# Side-chain changes in a minibinder against a Lentzea anti-anti-sigma factor

A phenylalanine on a target loop was the most distinctive residue of this site, which also took in acidic side chains and alanine-rich helical surface. The target was an anti-anti-sigma factor from Lentzea, possibly one domain of it, and the binder was a 73-residue miniprotein. All structures and outcomes here came from computational prediction, and none was measured in the lab.

Target sequence: MRDGQSERLADCELTRADDRIAVTGEIDAANAGAIADRVCGALGGTVVVVDLRAVTFFSAAGVHVLRRIAAAARTSDTIVQVLCSSAVRHTARLCGVTELPGLVLDRSDRREPDPTGDREAPS

Starting binder: SEYEEILESVIEILEENGFDVTPYPFPFPSRKEAKERLKKLEKKEDPDIVAVGVNVQEEGKSLAYYARRRKAA

Predicted complex (target, then binder):
């Protein structure tokens, strides 16, 4: 998988690099299936991190993505780390999916202070 | 369609997990507008609200669905 490869899936962009897949934008039913397909297809390779920190909208359809990734992780005998934005954490907590076997959501008492990228950068 | 199947599955899961899923009372002219309303609802309303999804109808209008956690009866 090439670094920086990106793909537009309706209202989000999915970027693949090394051991992670990052999603920027909006996750809803229009792209949930496609996102899950891409992530699950990559689990047989090197991907162990799904970065959703730049997801600004995460409908309950995103729960479908998390469940599919968890199932695929279990089948592949691996654990996938999911890094969450506040939008993702909100929905995951309310829908009771923060404890899916195969996923580690955020474990993010260890927040990466990526320098300024998420709060005060206007662009 | 896969889109509709995902939305229906999510609605069932939410209702089984203590949410009432409600369509917004009118359709929106576009998916973008429906999503913007859902974003506002989540941010400005009760922390127990979850945006569920947007279903696009044949005439191009968009139904927005949200869920609210049921209060203990």
């Amino acid at each position: 998988m090439r670094d920086g490869q990106s793909e537009r899936l309706a209202d989000c962009e999915l970027t693949r690099a090394d051991d992670r897949i990052a999603v920027t934008g909006e996750i809803d039913a229009a792209n949930a299936g496609a996102i899950a397909d891409r992530v699950c297809g990559a689990l047989g390779g090197t991907v162990v991190v799904v970065d959703l920190r730049a997801v600004t909208f995460f409908s309950a359809a995103g729960v479908h993505v998390l469940r599919r990734i968890a199932a695929a992780a279990r089948t592949s005998d691996t654990i996938v780390q999911v890094l969450c934005s506040s939008a993702v954490r909100h929905t995951a907590r309310l829908c009771g999916v923060t404890e899916l076997p195969g996923l580690v959501l955020d474990r993010s008492d260890r927040r990466e202070p990526d320098p300024t990228g998420d709060r005060e950068a206007p662009s | 369609s896969e889109y509709e199947e995902i939305l229906e599955s999510v609605i069932e899961i939410l209702e089984e997990n203590g949410f009432d899923v409600t369509p917004y009372p009118f359709p929106f002219p576009s998916r973008k507008e429906a999503k913007e309303r859902l974003k506002k609802l989540e941010k400005k309303e009760d922390p127990d609200i979850v945006a569920v999804g947007v279903n696009v109808q044949e005439e191009g209008k968009s139904l927005a669905y949200y869920a609210r956690r049921r209060k203990a009866a």

Each candidate was made from the working design, initially the starting binder, and compared with it.

## Arg31 to Leu and Val52 to Tyr

With Arg31 changed to Leu and Val52 to Tyr, the binder was predicted to bind about equally well. Arg31, in the binder's second helix, had only grazed target Asp11, Asp28 and Ala30, whereas leucine packed against the last two. In the second strand, position 52 traded a backbone hydrogen bond to target Ser59 for one to Ala60, and the tyrosine reached target Cys95.

The binder shifted, gaining packing along its first helix but losing Ile49's backbone hydrogen bond to target His90 and Ala51's contact with target Phe57. Gains and losses may have cancelled, and the working design stayed.

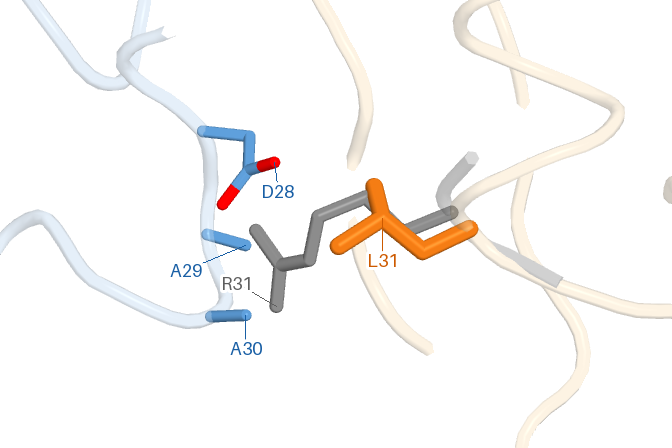
Arg31 to Leu near target Asp28, Ala29 and Ala30, with the old binder laid onto the new pose, the old side chain gray, the new one orange and target residues blue. Dashes in these pictures mark polar contacts in a single prediction; only those that persist from model to model count as bonds in the text.

## Tyr3 to Phe and Ala51 to Ile

Once Tyr3 to Phe and Ala51 to Ile were in the sequence, predicted affinity was far lower, and the candidate was dropped. It could not be placed reliably on the target. Tyr3, in the first helix, had rested on target Ala29 and Ala30. Ala51, in the second strand, had packed against target Phe57 and Ser59 and shared a backbone hydrogen bond with Ala60. A branched isoleucine could have crowded that close approach, though the changes were not tested separately.

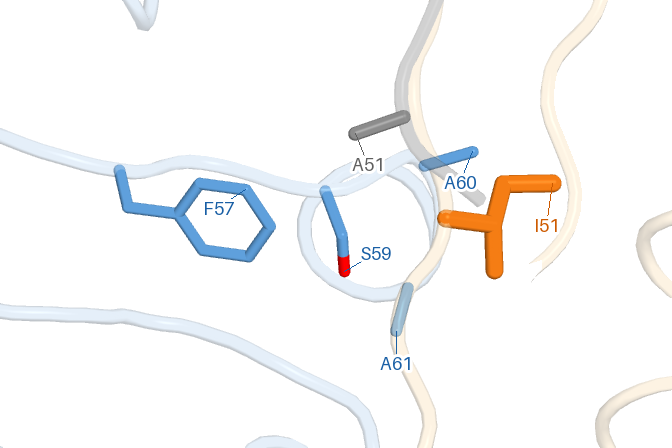
Ala51 to Ile, laid onto the earlier design's pose beside target Phe57, Ser59, Ala60 and Ala61.

## Tyr3 to His and Val52 to Ala

Changing Tyr3 to His and Val52 to Ala made little predicted difference to complex formation. Histidine covered target Ala29 and Ala30 as tyrosine had, suggesting that a smaller ring could serve there. Ala52 lost the backbone hydrogen bond to target Ser59 and only brushed that stretch. Neither change was kept.

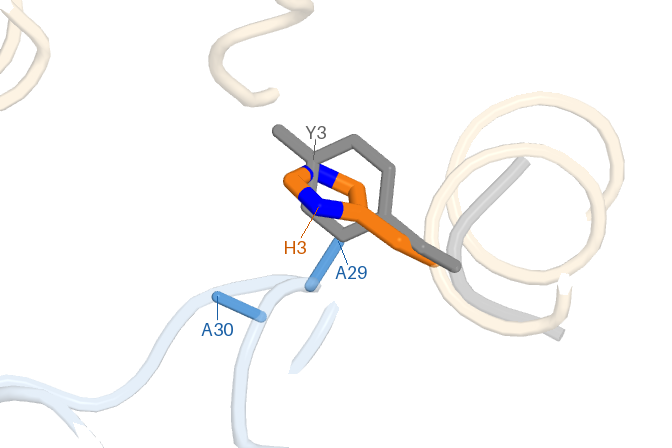
Tyr3 to His beside target Ala29 and Ala30.

## Arg31 to Thr and Glu36 to Tyr

Under Arg31 to Thr and Glu36 to Tyr, both in the second helix, modelled affinity hardly moved. Threonine made no lasting contact where arginine had made only faint ones. Tyrosine removed a negative charge near target Glu26 and packed on Arg119 in the target's tail. Relieving that repulsion brought no evident net benefit, and the working design was retained.

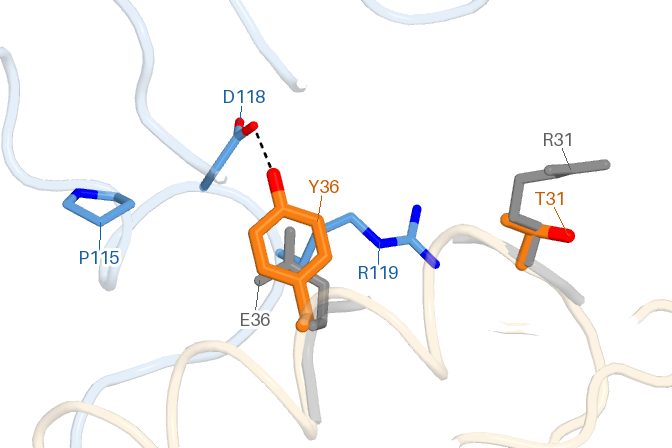
Glu36 to Tyr and Arg31 to Thr, with the old binder laid onto the new pose and target Pro115, Asp118 and Arg119 drawn.

## Phe19 to Tyr and Arg69 to Glu

With Phe19 changed to Tyr and Arg69 to Glu, the binder was expected to bind worse. No dependable pose emerged, and the pair was discarded. Phe19, in the first strand, had packed on target Leu94, which Arg69 in the third strand had just brushed. Either a hydroxyl at a hydrophobic contact or the charge reversal could have been responsible.

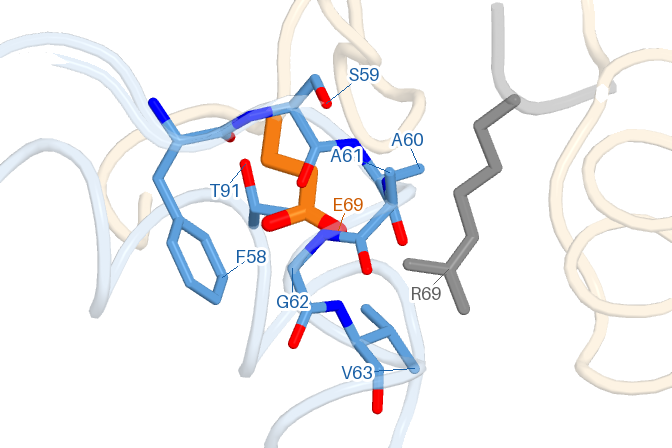
Arg69 to Glu, laid onto the earlier design's pose, with target Phe58 through Val63 and Thr91 drawn.

## Leu38 to Pro and Asp48 to Glu

Once Leu38 to Pro and Asp48 to Glu were introduced, computed affinity was much lower. The candidate had no trustworthy placement and was set aside. Leu38 had packed on target Phe57 from the second helix, while Asp48, in a loop, had scarcely met target Leu94. Proline lacks the backbone hydrogen that a helix needs, making it the likelier cause, although it was not isolated.

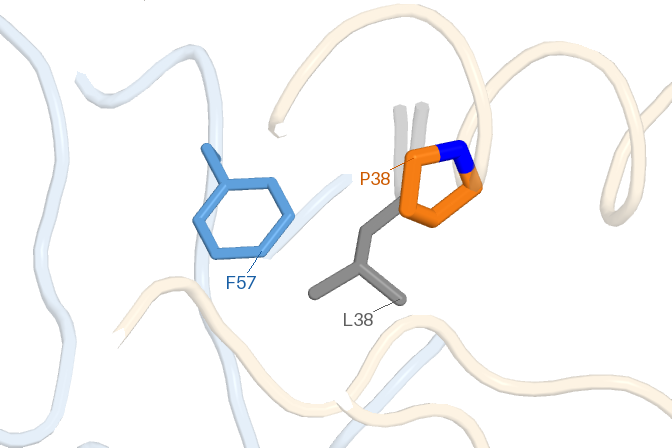
Leu38 to Pro beside target Phe57.

## Val50 to Ile and Arg69 to Ser

The predicted consequence of Val50 to Ile with Arg69 to Ser was a large loss in complex formation. The binding mode became uncertain, and the working design stood. Val50, in the second strand, had fitted against target Thr91 and Leu94, perhaps with no room for another carbon. Arg69 had little target contact, but this second setback involving it left open a role within the binder.

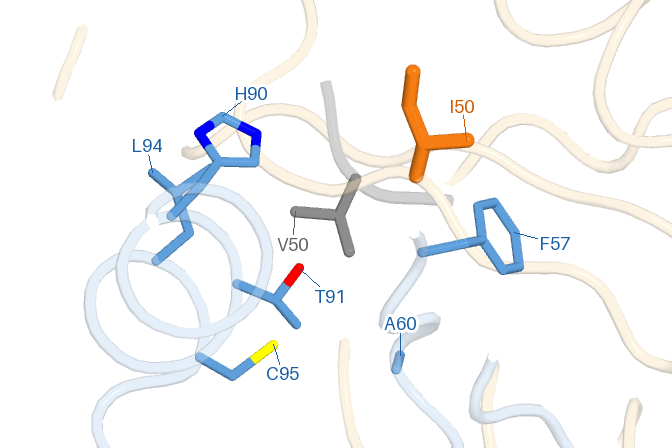
Val50 to Ile, laid onto the earlier design's pose among target Phe57, Ala60, His90, Thr91, Leu94 and Cys95.

## Glu2 to Lys and Lys35 to Pro

Under Glu2 to Lys and Lys35 to Pro, predicted affinity fell sharply. No credible complex was obtained, and neither change went forward. Glu2, at the start of the first helix, had sat unfavorably near target Asp37. Lys35 had formed salt bridges with target Asp11, Glu26 and Asp28 and lain against Phe57. Proline removed that charge and probably disturbed the second helix, which could have masked any benefit at position 2.

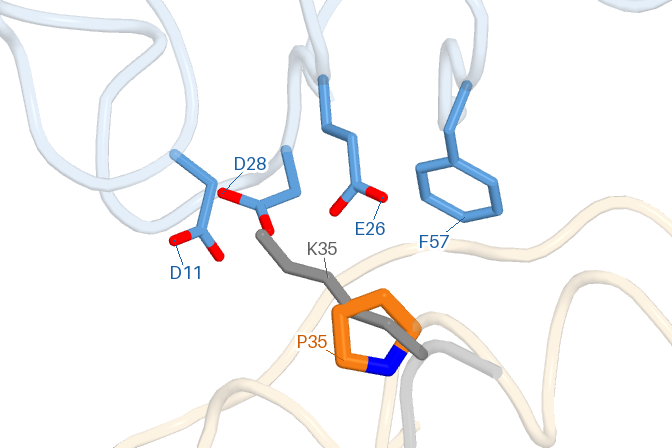
Lys35 to Pro with target Asp11, Glu26, Asp28 and Phe57.

## Glu2 to Arg and Ser62 to Trp

With Glu2 changed to Arg and Ser62 to Trp, the binder was predicted to bind far better, and this candidate became the working design. Arginine ended the repulsion from target Asp37, although it sat near another like charge, target Arg68. Position 62, in the third strand, had no consistent target contact as either residue, and binder Val50 lost its packing on target Thr91.

These contacts did not explain so large a gain. Charge relief or an effect of tryptophan on the binder's fold were both possible.

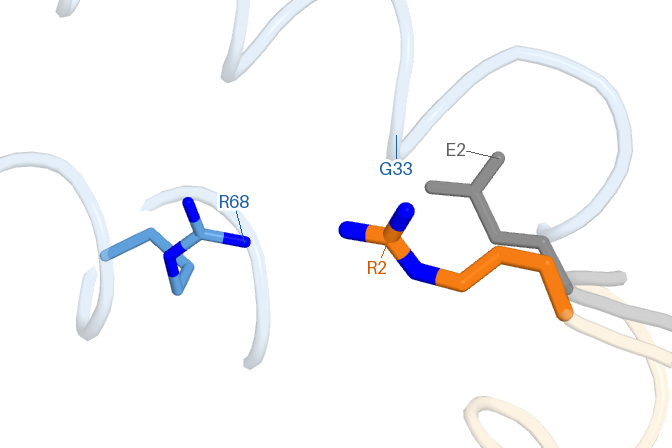
Glu2 to Arg with target Gly33 and Arg68.

## Arg31 to Lys and Val52 to Ala

Once Arg31 to Lys and Val52 to Ala were in place, expected affinity was far lower, and the pair was rejected. In the new working design, Arg31 formed salt bridges with target Asp11 and Asp28, but lysine kept only the one to Asp11. Position 52 made faint contact either way.

Arginine's broad charged group may have spanned the aspartates better. Its replacement had been tolerated earlier, when it barely reached them, as had Ala52.

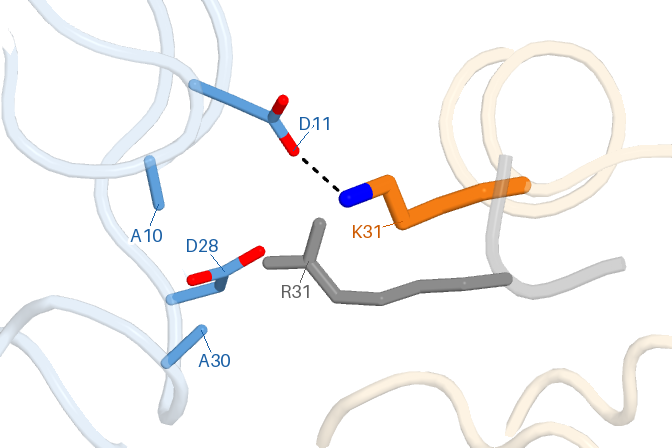
Arg31 to Lys with target Ala10, Asp11, Asp28 and Ala30.

## Val10 to Phe and Arg31 to Asn

Val10 to Phe together with Arg31 to Asn brought a large predicted loss in complex formation, so the working design remained. In the first helix, phenylalanine kept valine's contact with target Ala60 and added His64. The short, neutral Asn31 gave up the salt bridges and only grazed target Asp11. This again suggested that Arg31 had come to matter, though the bulkier ring might also have contributed.

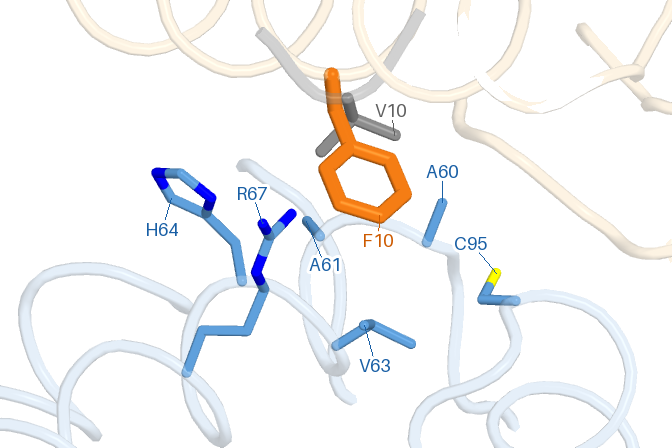
Val10 to Phe with target Ala60, Ala61, Val63, His64, Arg67 and Cys95.

## Ile6 to Asn and Pro47 to Gln

Under Ile6 to Asn and Pro47 to Gln, modelled affinity dropped steeply, and both changes were left behind. Ile6, in the first helix, had packed on target His64. Asparagine merely skimmed target Ala29 and Gly33, and binder Tyr3 also lost its contact with Ala29. Loop position 47 stayed at the fringe of target His90 and Leu94. Lost hydrophobic packing was a plausible cause, though proline may also have shaped the loop.

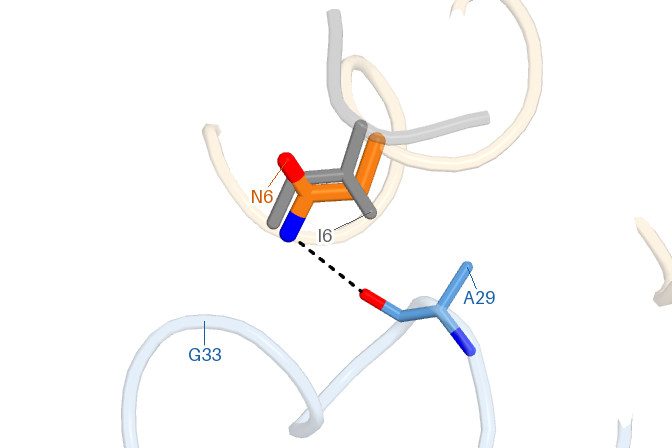
Ile6 to Asn near target Ala29 and Gly33, with the old binder laid onto the new pose.

## Leu14 to Tyr and Ala51 to Ile

With Leu14 changed to Tyr and Ala51 to Ile, the binder was expected to bind much worse. It lacked a convincing pose and was not kept. Leu14, in the first helix, had lightly touched target Ala60 and Cys95, while Ala51 had lain on target Phe57 and bonded to Ala60's backbone. Both candidates carrying Ile51 lost their pose, consistent with a tight space, although each enlarged or altered another contact residue too.

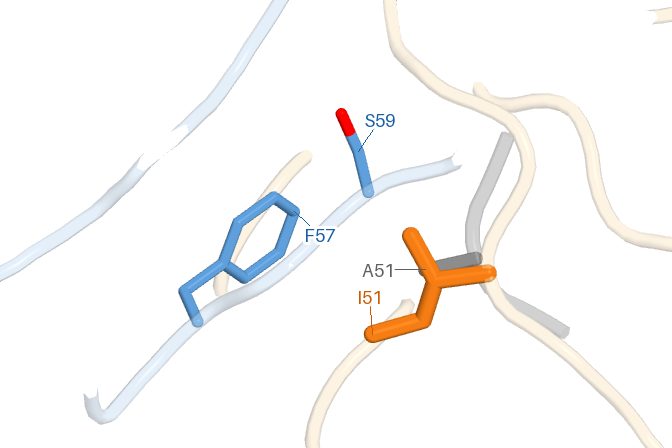
Ala51 to Ile beside target Phe57 and Ser59.

## Pro47 to Leu and Arg69 to Leu

Once Pro47 to Leu and Arg69 to Leu were present, predicted affinity was lower, and the working design was unchanged. Leu47 brushed target His90 and Leu94 as proline had, and Leu69 lost arginine's slight contact with Leu94. Such small differences did not account for the decline, which may have arisen within the binder's fold.

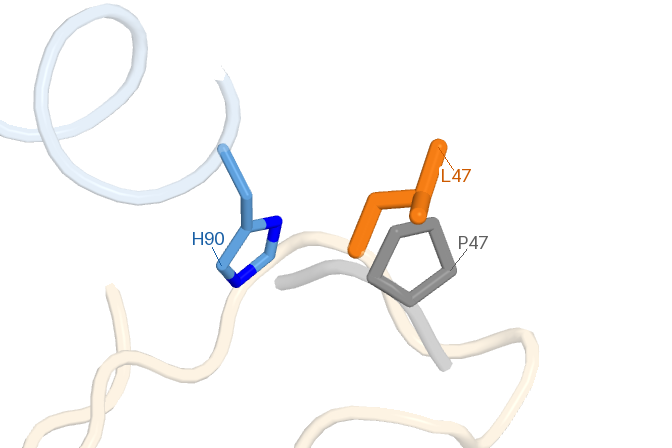
Pro47 to Leu beside target His90.

## Asp20 to Glu and Tyr24 to Ala

The computed consequence of Asp20 to Glu with Tyr24 to Ala was a gain in complex formation, and this candidate became the working design. Neither position 20, in the first strand, nor position 24, in a loop, touched the target steadily before or after.

The new contacts came from the second helix. Binder Lys39 packed on target Glu26, and binder Glu42 packed on target Phe57 and hydrogen-bonded to Phe58's backbone. One or both changes may have indirectly helped that helix settle.

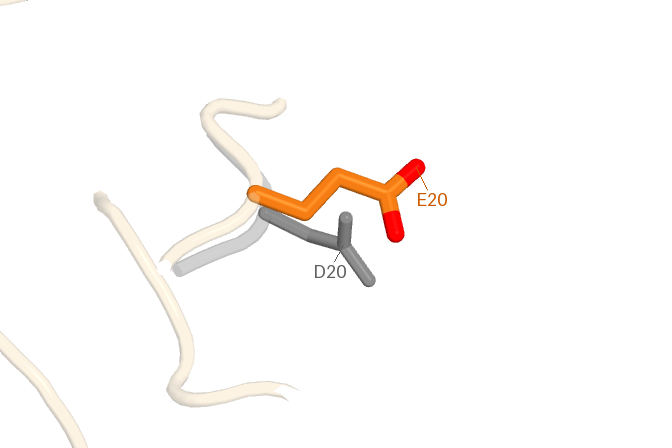
Asp20 to Glu, with no target residue close enough to be drawn.

## Leu38 to His and Asp46 to Asn

Under Leu38 to His and Asp46 to Asn, predicted affinity moved far downward, and the pair was not adopted. Histidine still lay on target Phe57, while loop residue 46 lost its faint contact with target His90 and Leu94. In the first helix, binder Ile6 came away from target Ala61 and His64, and binder Leu7 from target Ala29. A more polar residue at position 38 may have unsettled the binder's seating, but the change at 46 could not be excluded.

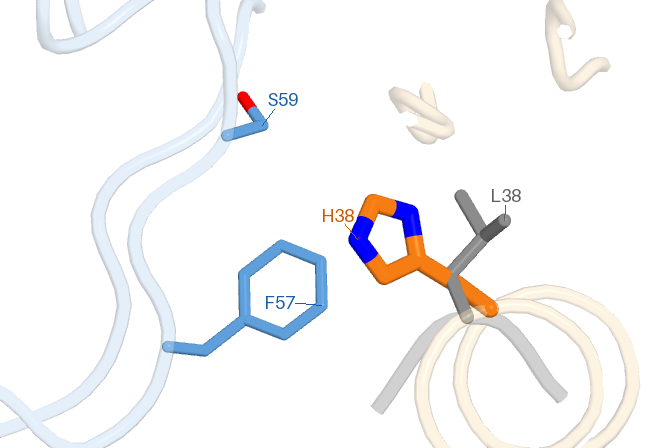
Leu38 to His beside target Phe57 and Ser59.

## The final design

The best design carried Glu2 to Arg, Asp20 to Glu, Tyr24 to Ala and Ser62 to Trp. It was predicted to bind far better than the starting binder, with a confidently modelled interface in which Arg2 formed a salt bridge with target Asp37.

Final binder: SRYEEILESVIEILEENGFEVTPAPFPFPSRKEAKERLKKLEKKEDPDIVAVGVNVQEEGKWLAYYARRRKAA

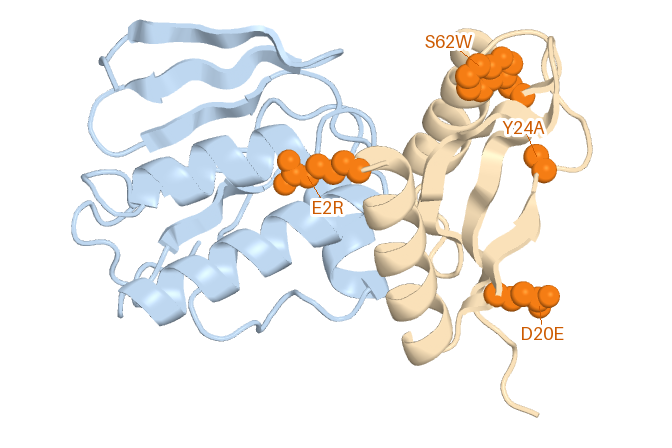
The whole final complex, with the target pale blue, the binder pale orange and side chains that differ from the start as orange spheres.

## What the predictions favored

Because every change came paired, preferences at single positions remained inferences. Around target Phe57, the predictions favored an intact helix carrying a hydrophobic Leu38, with Lys39 and Glu42 alongside. The acidic patch of target Asp11, Glu26 and Asp28 suited the long, positive side chains of binder Arg31, Lys35 and Lys39, and target Asp37 suited binder Arg2.

The binder's second strand carried backbone hydrogen bonds from Ile49 to target His90 and from Ala51 to target Ala60, with compact side chains favored at positions 50 and 51. Binder Phe19 and Val50 covered target Leu94. In the first helix, a ring at position 3 and aliphatic residues at 6, 7, 10, 13 and 14 met the surface around target Ala29, Ala60, His64, Arg67 and Cys95.

The predictions argued against proline in the second helix, polar residues at 6 and 38, extra bulk at 10, 14, 50 and 51, and replacing Arg31 once it formed salt bridges. They also favored leaving Pro47 and Arg69 alone, although neither made much contact with the target.